The surface covered by the binder lay on an ABC transporter ATP-binding protein from Alphaproteobacteria, possibly a single domain of it, and consisted of largely hydrophobic strands bordered by loops and helices.

Target sequence: MARTFQNGRLFRDSTVRENLEAGAIGVGLSRRQAYARAVDILDWLELGETADVRADTVPYGIERRVGIARALATHPRWLLLDEPAAGLNDRECEVLMGTLSRMADAFGCGVLIIEHNMRVIMNVCERIHVIDFGRTIAEGTPKEVRENPDVIGAYLGKHRR

Starting binder, 89 residues: NPPFPFLVFTPPGGHPAFFPIALGAGRLMEAMADAEIPITPEMEEVLEQMAAIDFSEDLSEEELEERRERLRRLALRLIDLLEEEERRR

This is the structural model for those sequences.
């Protein structure tokens, strides 16, 4: 069972695919099964072209996605991701968050994300229900919530310095 | 960005739900119940401890990091409990 990969580093001298294979072998798959699973996961994540590249040569944003992919190779029921978008630029963040928004359905796993960046939250949720003092203050799409003055006032305005 | 963390909870095969931790454990328990996830007394205790963590903007960076570490440990414990409950079924 996979937990979090936040503090797990990839095997730097191994390829991207080999890192995923290690995860699958770790939960009992044969070498052939692990290879097939790694290929399927990488194709789903649109990382197939990096499969045979050494893990220490990939850009940081791809490295983060490969780490999530390795965790997925274990077929987890639940993943904990602690600030998975930290250090990513806007484009990398959008790519990662789009992947995370589909992951629960595609892999049948629950995901618990801890994040401070509101932009991350807006990319994961279709509908957001914002609660302040036990009462709903906003509900809507990420765009509607992000632009809502009551949300801005509750979470941003009173924390300004 | 707000000073306190958000939890995004997505049940298996479900849709993400957004829950600022500072609003208390009750809303996360409602989301778990809506997803038909049994809530044990031990899970409830963990959720309440997560909600009780102080993330006020007056904390130093060192104090914030300590709070973040405590939240991570509780979140991992919650996942362990979720998996134990699934195995029992």
């Amino acid at each position: 069972m996979a937990r979090t990969f936040q503090n797990g580093r990839l095997f730097r001298d191994s390829t991207v695919r080999e890192n995923l294979e290690a995860g699958a072998i770790g939960v009992g798959l044969s070498r052939r099964q692990a290879y097939a699973r790694a290929v399927d996961i990488l194709d789903w994540l649109e990382l197939g072209e990096t499969a045979d590249v050494r893990a220490d040569t990939v850009p940081y944003g791809i490295e983060r996605r490969v780490g999530i992919a390795r965790a997925l190779a274990t077929h987890p029921r639940w993943l904990l991701l602690d600030e998975p978008a930290a250090g990513l630029n806007d484009r990398e963040c959008e790519v990662l968050m789009g992947t995370l928004s589909r992951m629960a359905d595609a892999f049948g796993c629950g995901v618990l994300i801890i994040e401070h960046n509101m932009r991350v939250i807006m990319n994961v949720c279709e509908r957001i229900h914002v609660i302040d003092f036990g009462r709903t203050i906003a509900e809507g799409t990420p765009k509607e919530v992000r632009e809502n003055p009551d949300v801005i006032g509750a979470y941003l305005g009173k924390h300004r310095r | 960005n707000p000073p306190f963390p958000f939890l995004v909870f997505t049940p298996p095969g479900g849709h993400p739900a957004f829950f600022p931790i500072a609003l208390g454990a009750g809303r996360l328990m409602e989301a778990m119940a809506d997803a038909e996830i049994p809530i044990t007394p031990e899970m409830e205790e963990v959720l309440e401890q997560m909600a009780a963590i102080d993330f006020s903007e007056d904390l130093s960076e060192e104090e914030l990091e300590e709070r973040r570490e405590r939240l991570r440990r509780l979140a991992l414990r919650l996942i362990d409990l979720l998996e134990e409950e699934e195995r029992r079924r």

The binder's first strand paired with target V111, I113 and E115, its second strand lay against target I121, I128 and Y155, and its third helix covered target W78 and L80. All structures and effects on binding described here were computed, not measured. Each mutant was made from, and compared with, the best design so far, called the template.

The first mutant combined T to S at position 10, P to Y at 11, E to D at 57 and R to E at 68, and it underperformed in silico. Binder S10 kept the backbone hydrogen bond to target V111, and Y11 settled against target W78, but neighbouring P12 lost that ring. Binder D57 no longer reached target H159, while E68 brought a negative charge close to target E83. Repulsion may have contributed, although no substitution was tested alone.

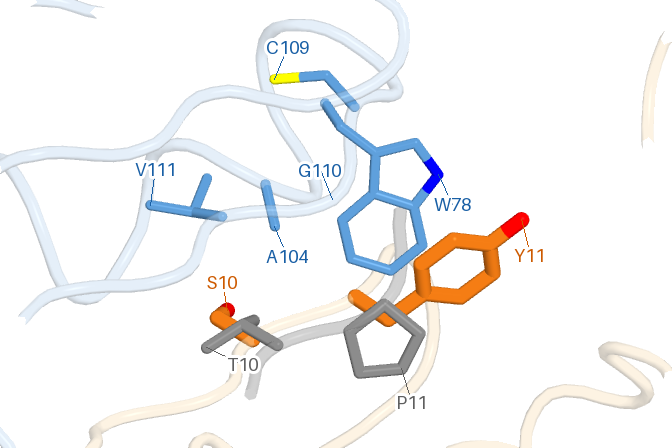
Substitutions T to S at 10 and P to Y at 11 near target W78 and V111, with old side chains gray, new ones orange and target residues blue. The close-ups each come from a single predicted structure, whose polar contacts are dashed; some don't hold up in repeat predictions, and the text doesn't count them.

Changing P to G at position 12 was predicted to diminish binding. This loop proline had rested on target W78, C109 and G110, whereas glycine only grazed the last two, and the binder shifted. The ring probably supplied both nonpolar surface and stiffness.

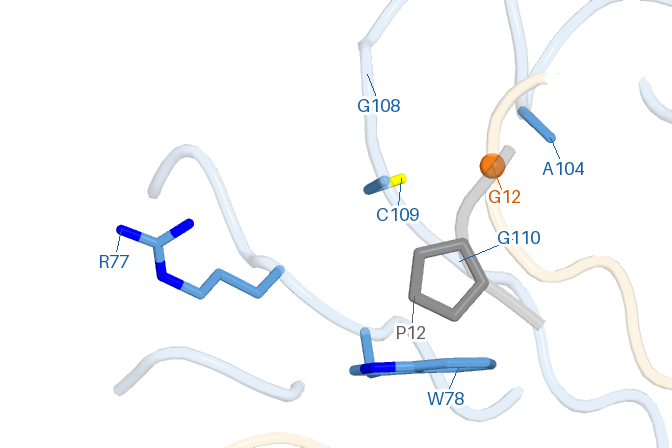
P to G at 12, with target W78, C109 and G110.

The substitution E to R at position 86, in the third helix, was predicted to be deleterious. Glutamate had formed a salt bridge with target R77 and a hydrogen bond with target W78. Arginine lost both and lay against R77, suggesting a penalty for bringing positive charges together.

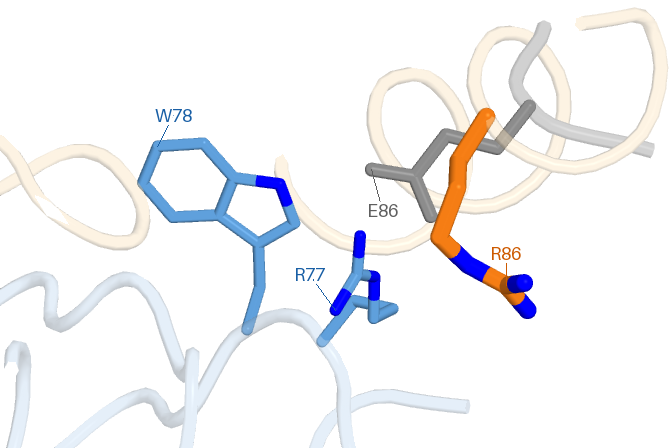
E to R at 86, with target R77 and W78.

A mutant carrying F to G at position 6, T to D at 10, F to Y at 18 and I to Y at 37 underperformed in silico and could not be placed reliably on the target. In the template, binder F6 had touched target M118, I121 and Y155, T10 had paired with target V111, and F18 and I37 had met target I121 and W78, respectively. Glycine and aspartate generally suit strands poorly, but the cause remained uncertain.

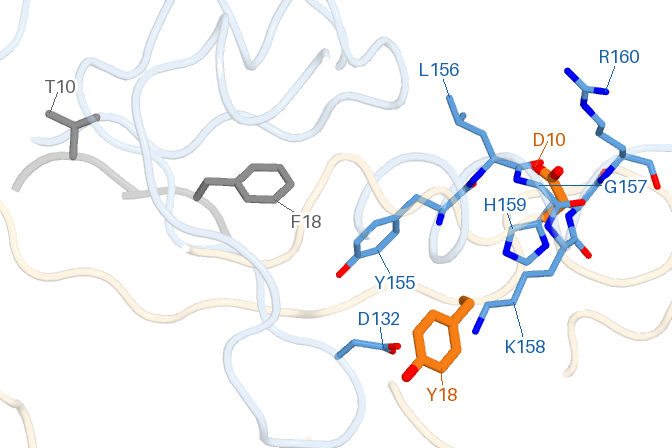
F to Y at 18 and T to D at 10, laid onto the template's pose, with target D132 and Y155 to R160.

Replacing F with Y at position 6 was predicted to be neutral. Tyrosine preserved the backbone bond to target E115 and the packing against target M118 and I121, although contact with target Y155 lapsed. Either aromatic ring apparently served.

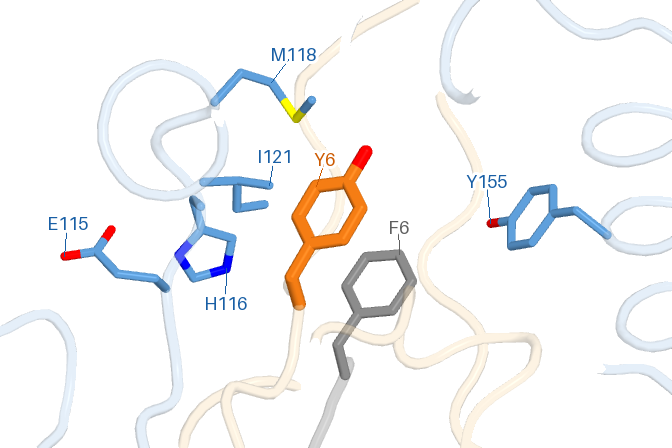
F to Y at 6, with target E115, M118, I121 and Y155.

Together, R to N at position 68 and I to L at 79 were predicted to diminish binding. These third-helix residues had contacted target H116 (from position 68) and target W78 and L80 (from 79). The mutant's placement was too uncertain to reveal new contacts or implicate either substitution.

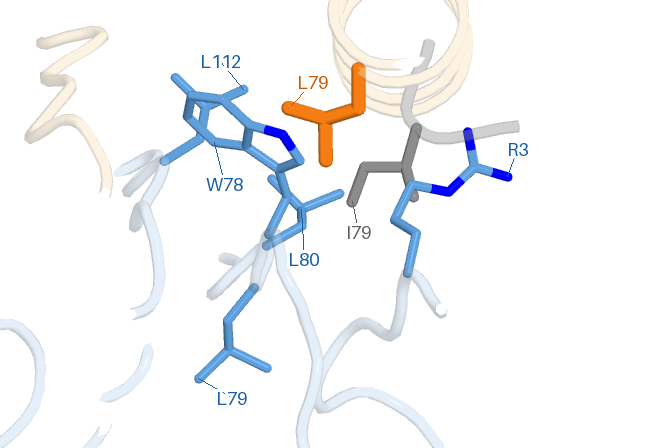
I to L at 79, with target W78, L80 and L112.

With R to P at position 27, in the first helix, the mutant outperformed the template in silico and replaced it. Both residues touched target I131. Elsewhere, binder L7 gained target I114 and binder I79 gained target L112. A compact, uncharged residue may have seated the binder better on this hydrophobic surface, though the local contact alone did not explain the gain.

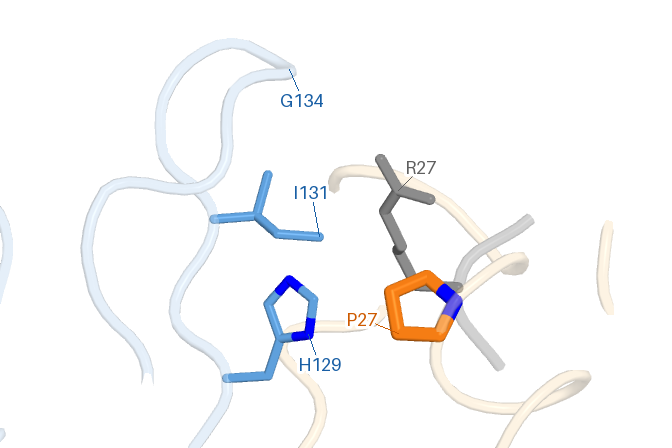
R to P at 27, with target H129, I131 and G134.

The substitution F to A at position 18 was predicted to boost binding and was carried forward. Phenylalanine, in the second strand, had leaned on target I121. Alanine instead touched target C125 and I128, and its backbone formed hydrogen bonds with target R127 and H129. Removing the bulky ring seemingly let the strands approach and pair, outweighing the loss of binder contacts with target A104 and I114.

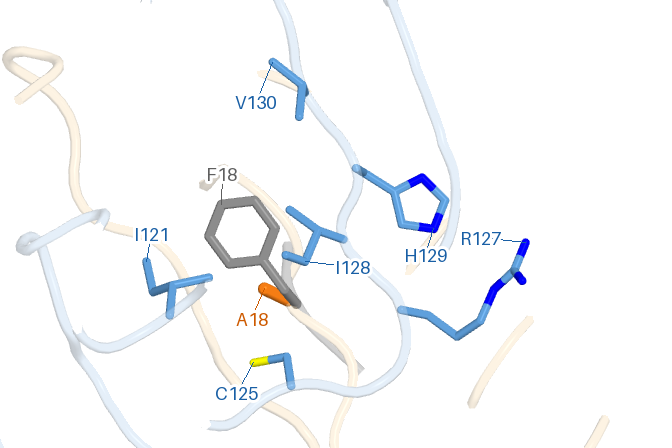
F to A at 18, with target I121, C125 and R127 to H129.

Combining V to I at position 8 with P to A at 16 was predicted to be beneficial, giving a new template. Isoleucine kept valine's backbone bond to target I113 and its contacts with I113 and C125, while extending to target E115 and I121. It may have filled space vacated by the ring at binder position 18. In the loop, binder A16 stayed against target V124 and C125 and bonded to the backbone of E126, but no longer to R127. The separate contributions were not resolved.

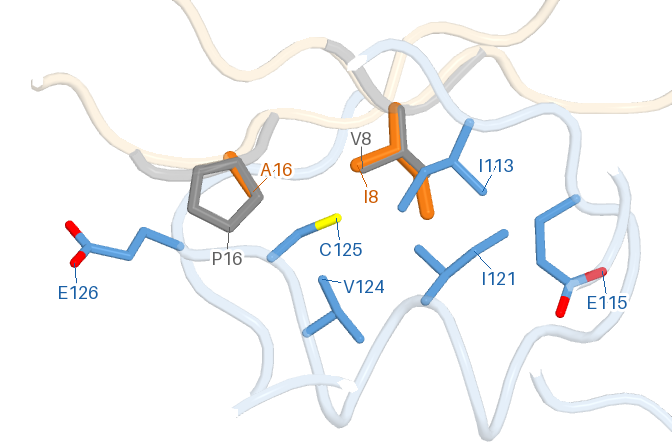
V to I at 8 and P to A at 16, with target I113, I121, V124 and C125.

The pair P to N at position 2 and A to G at 16 left predicted binding essentially unchanged, so the template stood. Binder N2 kept target Y155 but lost M118. Binder G16 gave up packing against target V124 and C125 while regaining the backbone bond to R127, and binder R68 formed a salt bridge with target E83. These losses and gains may have cancelled.

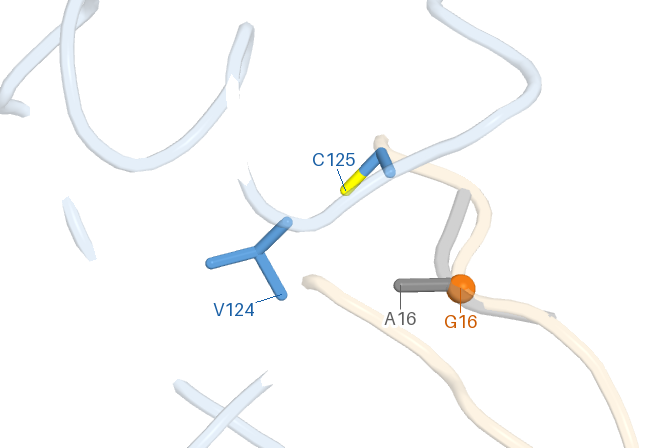
A to G at 16, with target V124 and C125.

Changing F to S at position 19 was predicted to be strongly deleterious. This second-strand phenylalanine had lain against target H129, which serine scarcely reached. Binder A17 also lost target R127, and binder F4 and P20 lost target I131. The aromatic ring therefore appeared to steady the surrounding interface as well as covering the histidine.

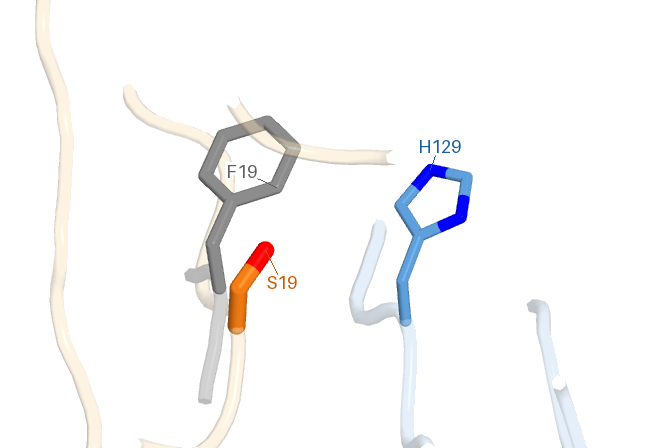
F to S at 19, with target H129.

A mutant with F to P at position 4, P to M at 5, H to P at 15 and L to G at 23 outperformed the template in silico and succeeded it. Among these loop residues, binder M5 packed along target I114, E115 and H116, which proline had only brushed, and position 4 moved from target I131 to Y155. Binder P15 still touched target E126 without histidine's hydrogen bond, while G23 largely withdrew from target H129 and I131. The salt bridge from binder R68 to target E83 also appeared. Methionine's reach was a plausible contributor, but it was not isolated.

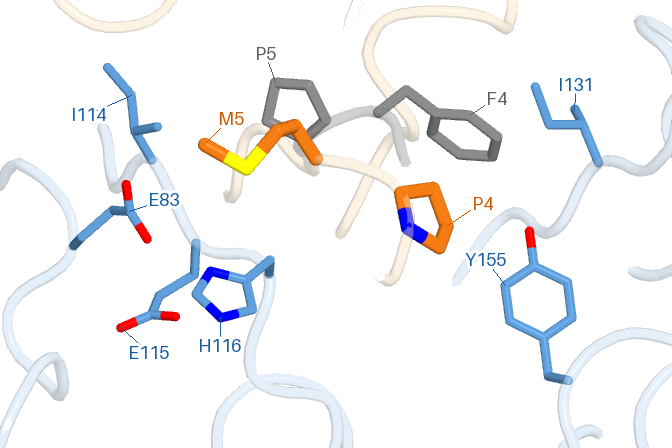
P to M at 5 and F to P at 4, with target I114 to H116, I131 and Y155.

For E to A at position 86, the predicted effect was neutral, and glutamate was retained. Alanine touched target R77 without a salt bridge, and binder E83 gained a hydrogen bond to that residue's backbone. The bridge thus seemed dispensable, implying that the earlier arginine had suffered more from its own charge or bulk.

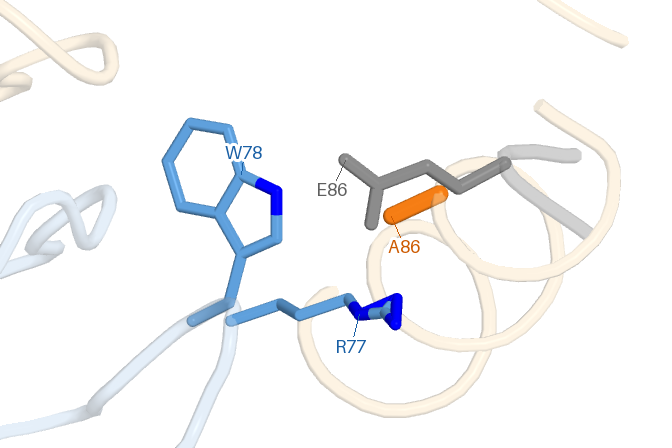
E to A at 86, with target R77 and W78.

Introducing E to Q at position 86 with R to K at 87 was predicted to diminish binding. Binder Q86 exchanged the salt bridge for packing on target R77 and a hydrogen bond to target W78. Binder K87 grazed R77, where arginine had made no lasting contact, and binder I79 lost target L80. Since alanine had been tolerated, losing the bridge was an insufficient explanation, and the cause stayed unclear.

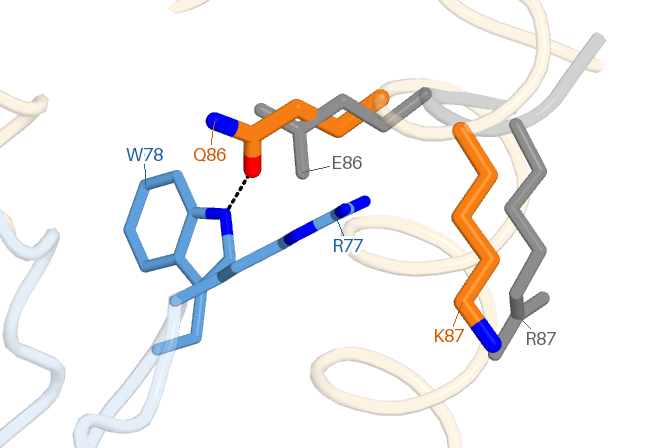
E to Q at 86 and R to K at 87, with target R77 and W78.

The combination of T to L at position 10 and I to P at 37 underperformed by a wide margin in silico. Binder L10 kept its backbone bond to target V111 and traded target A104 for packing on L100, S101 and V111. However, binder P37 nearly lost target W78, binder P12 also left that ring, and binder F9 lost target L112. Uncovering the tryptophan may have been costly, but either substitution could have been responsible.

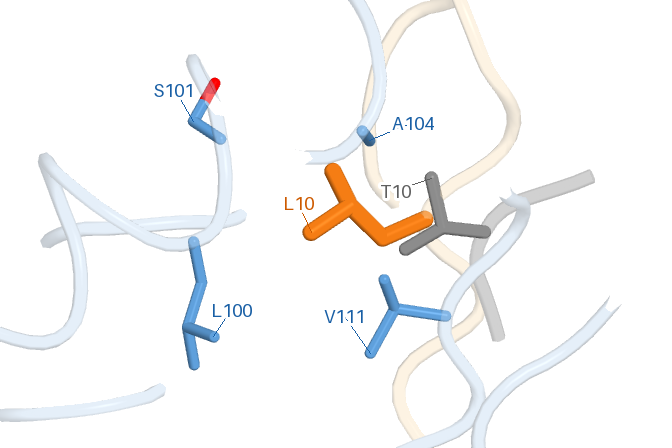
T to L at 10, with target L100, S101, A104 and V111.

The best design overall carried P4, M5, I8, P15, A16, A18, G23 and P27. It far outperformed the starting binder in silico, and its interface was predicted with confidence.

Final binder: NPPPMFLIFTPPGGPAAAFPIAGGAGPLMEAMADAEIPITPEMEEVLEQMAAIDFSEDLSEEELEERRERLRRLALRLIDLLEEEERRR

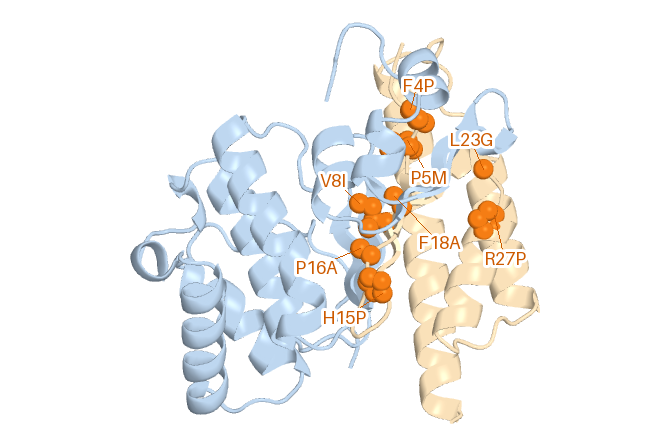
The final complex, with the target pale blue, the binder pale orange and side chains differing from the start shown as orange spheres.

Overall, the predictions favored a binder that paired one strand with target V111 to E115 and another with target R127 to H129. The clearest binder preferences were small alanine at 18, an aromatic ring at 19 against target H129, proline at 12 beside target W78 and proline over arginine at 27. Position 6 accepted phenylalanine or tyrosine against target M118 and I121.

Isoleucine at 8 and methionine at 5 were favored only within combined substitutions. Similarly indirect evidence supported keeping threonine at 10, isoleucines at 37 and 79 over target W78, and arginine at 68 near target E83. Position 86 tolerated glutamate or alanine. The predictions argued against placing a positive charge there beside target R77, restoring bulk at 18, or stripping the rings from positions 12 and 19.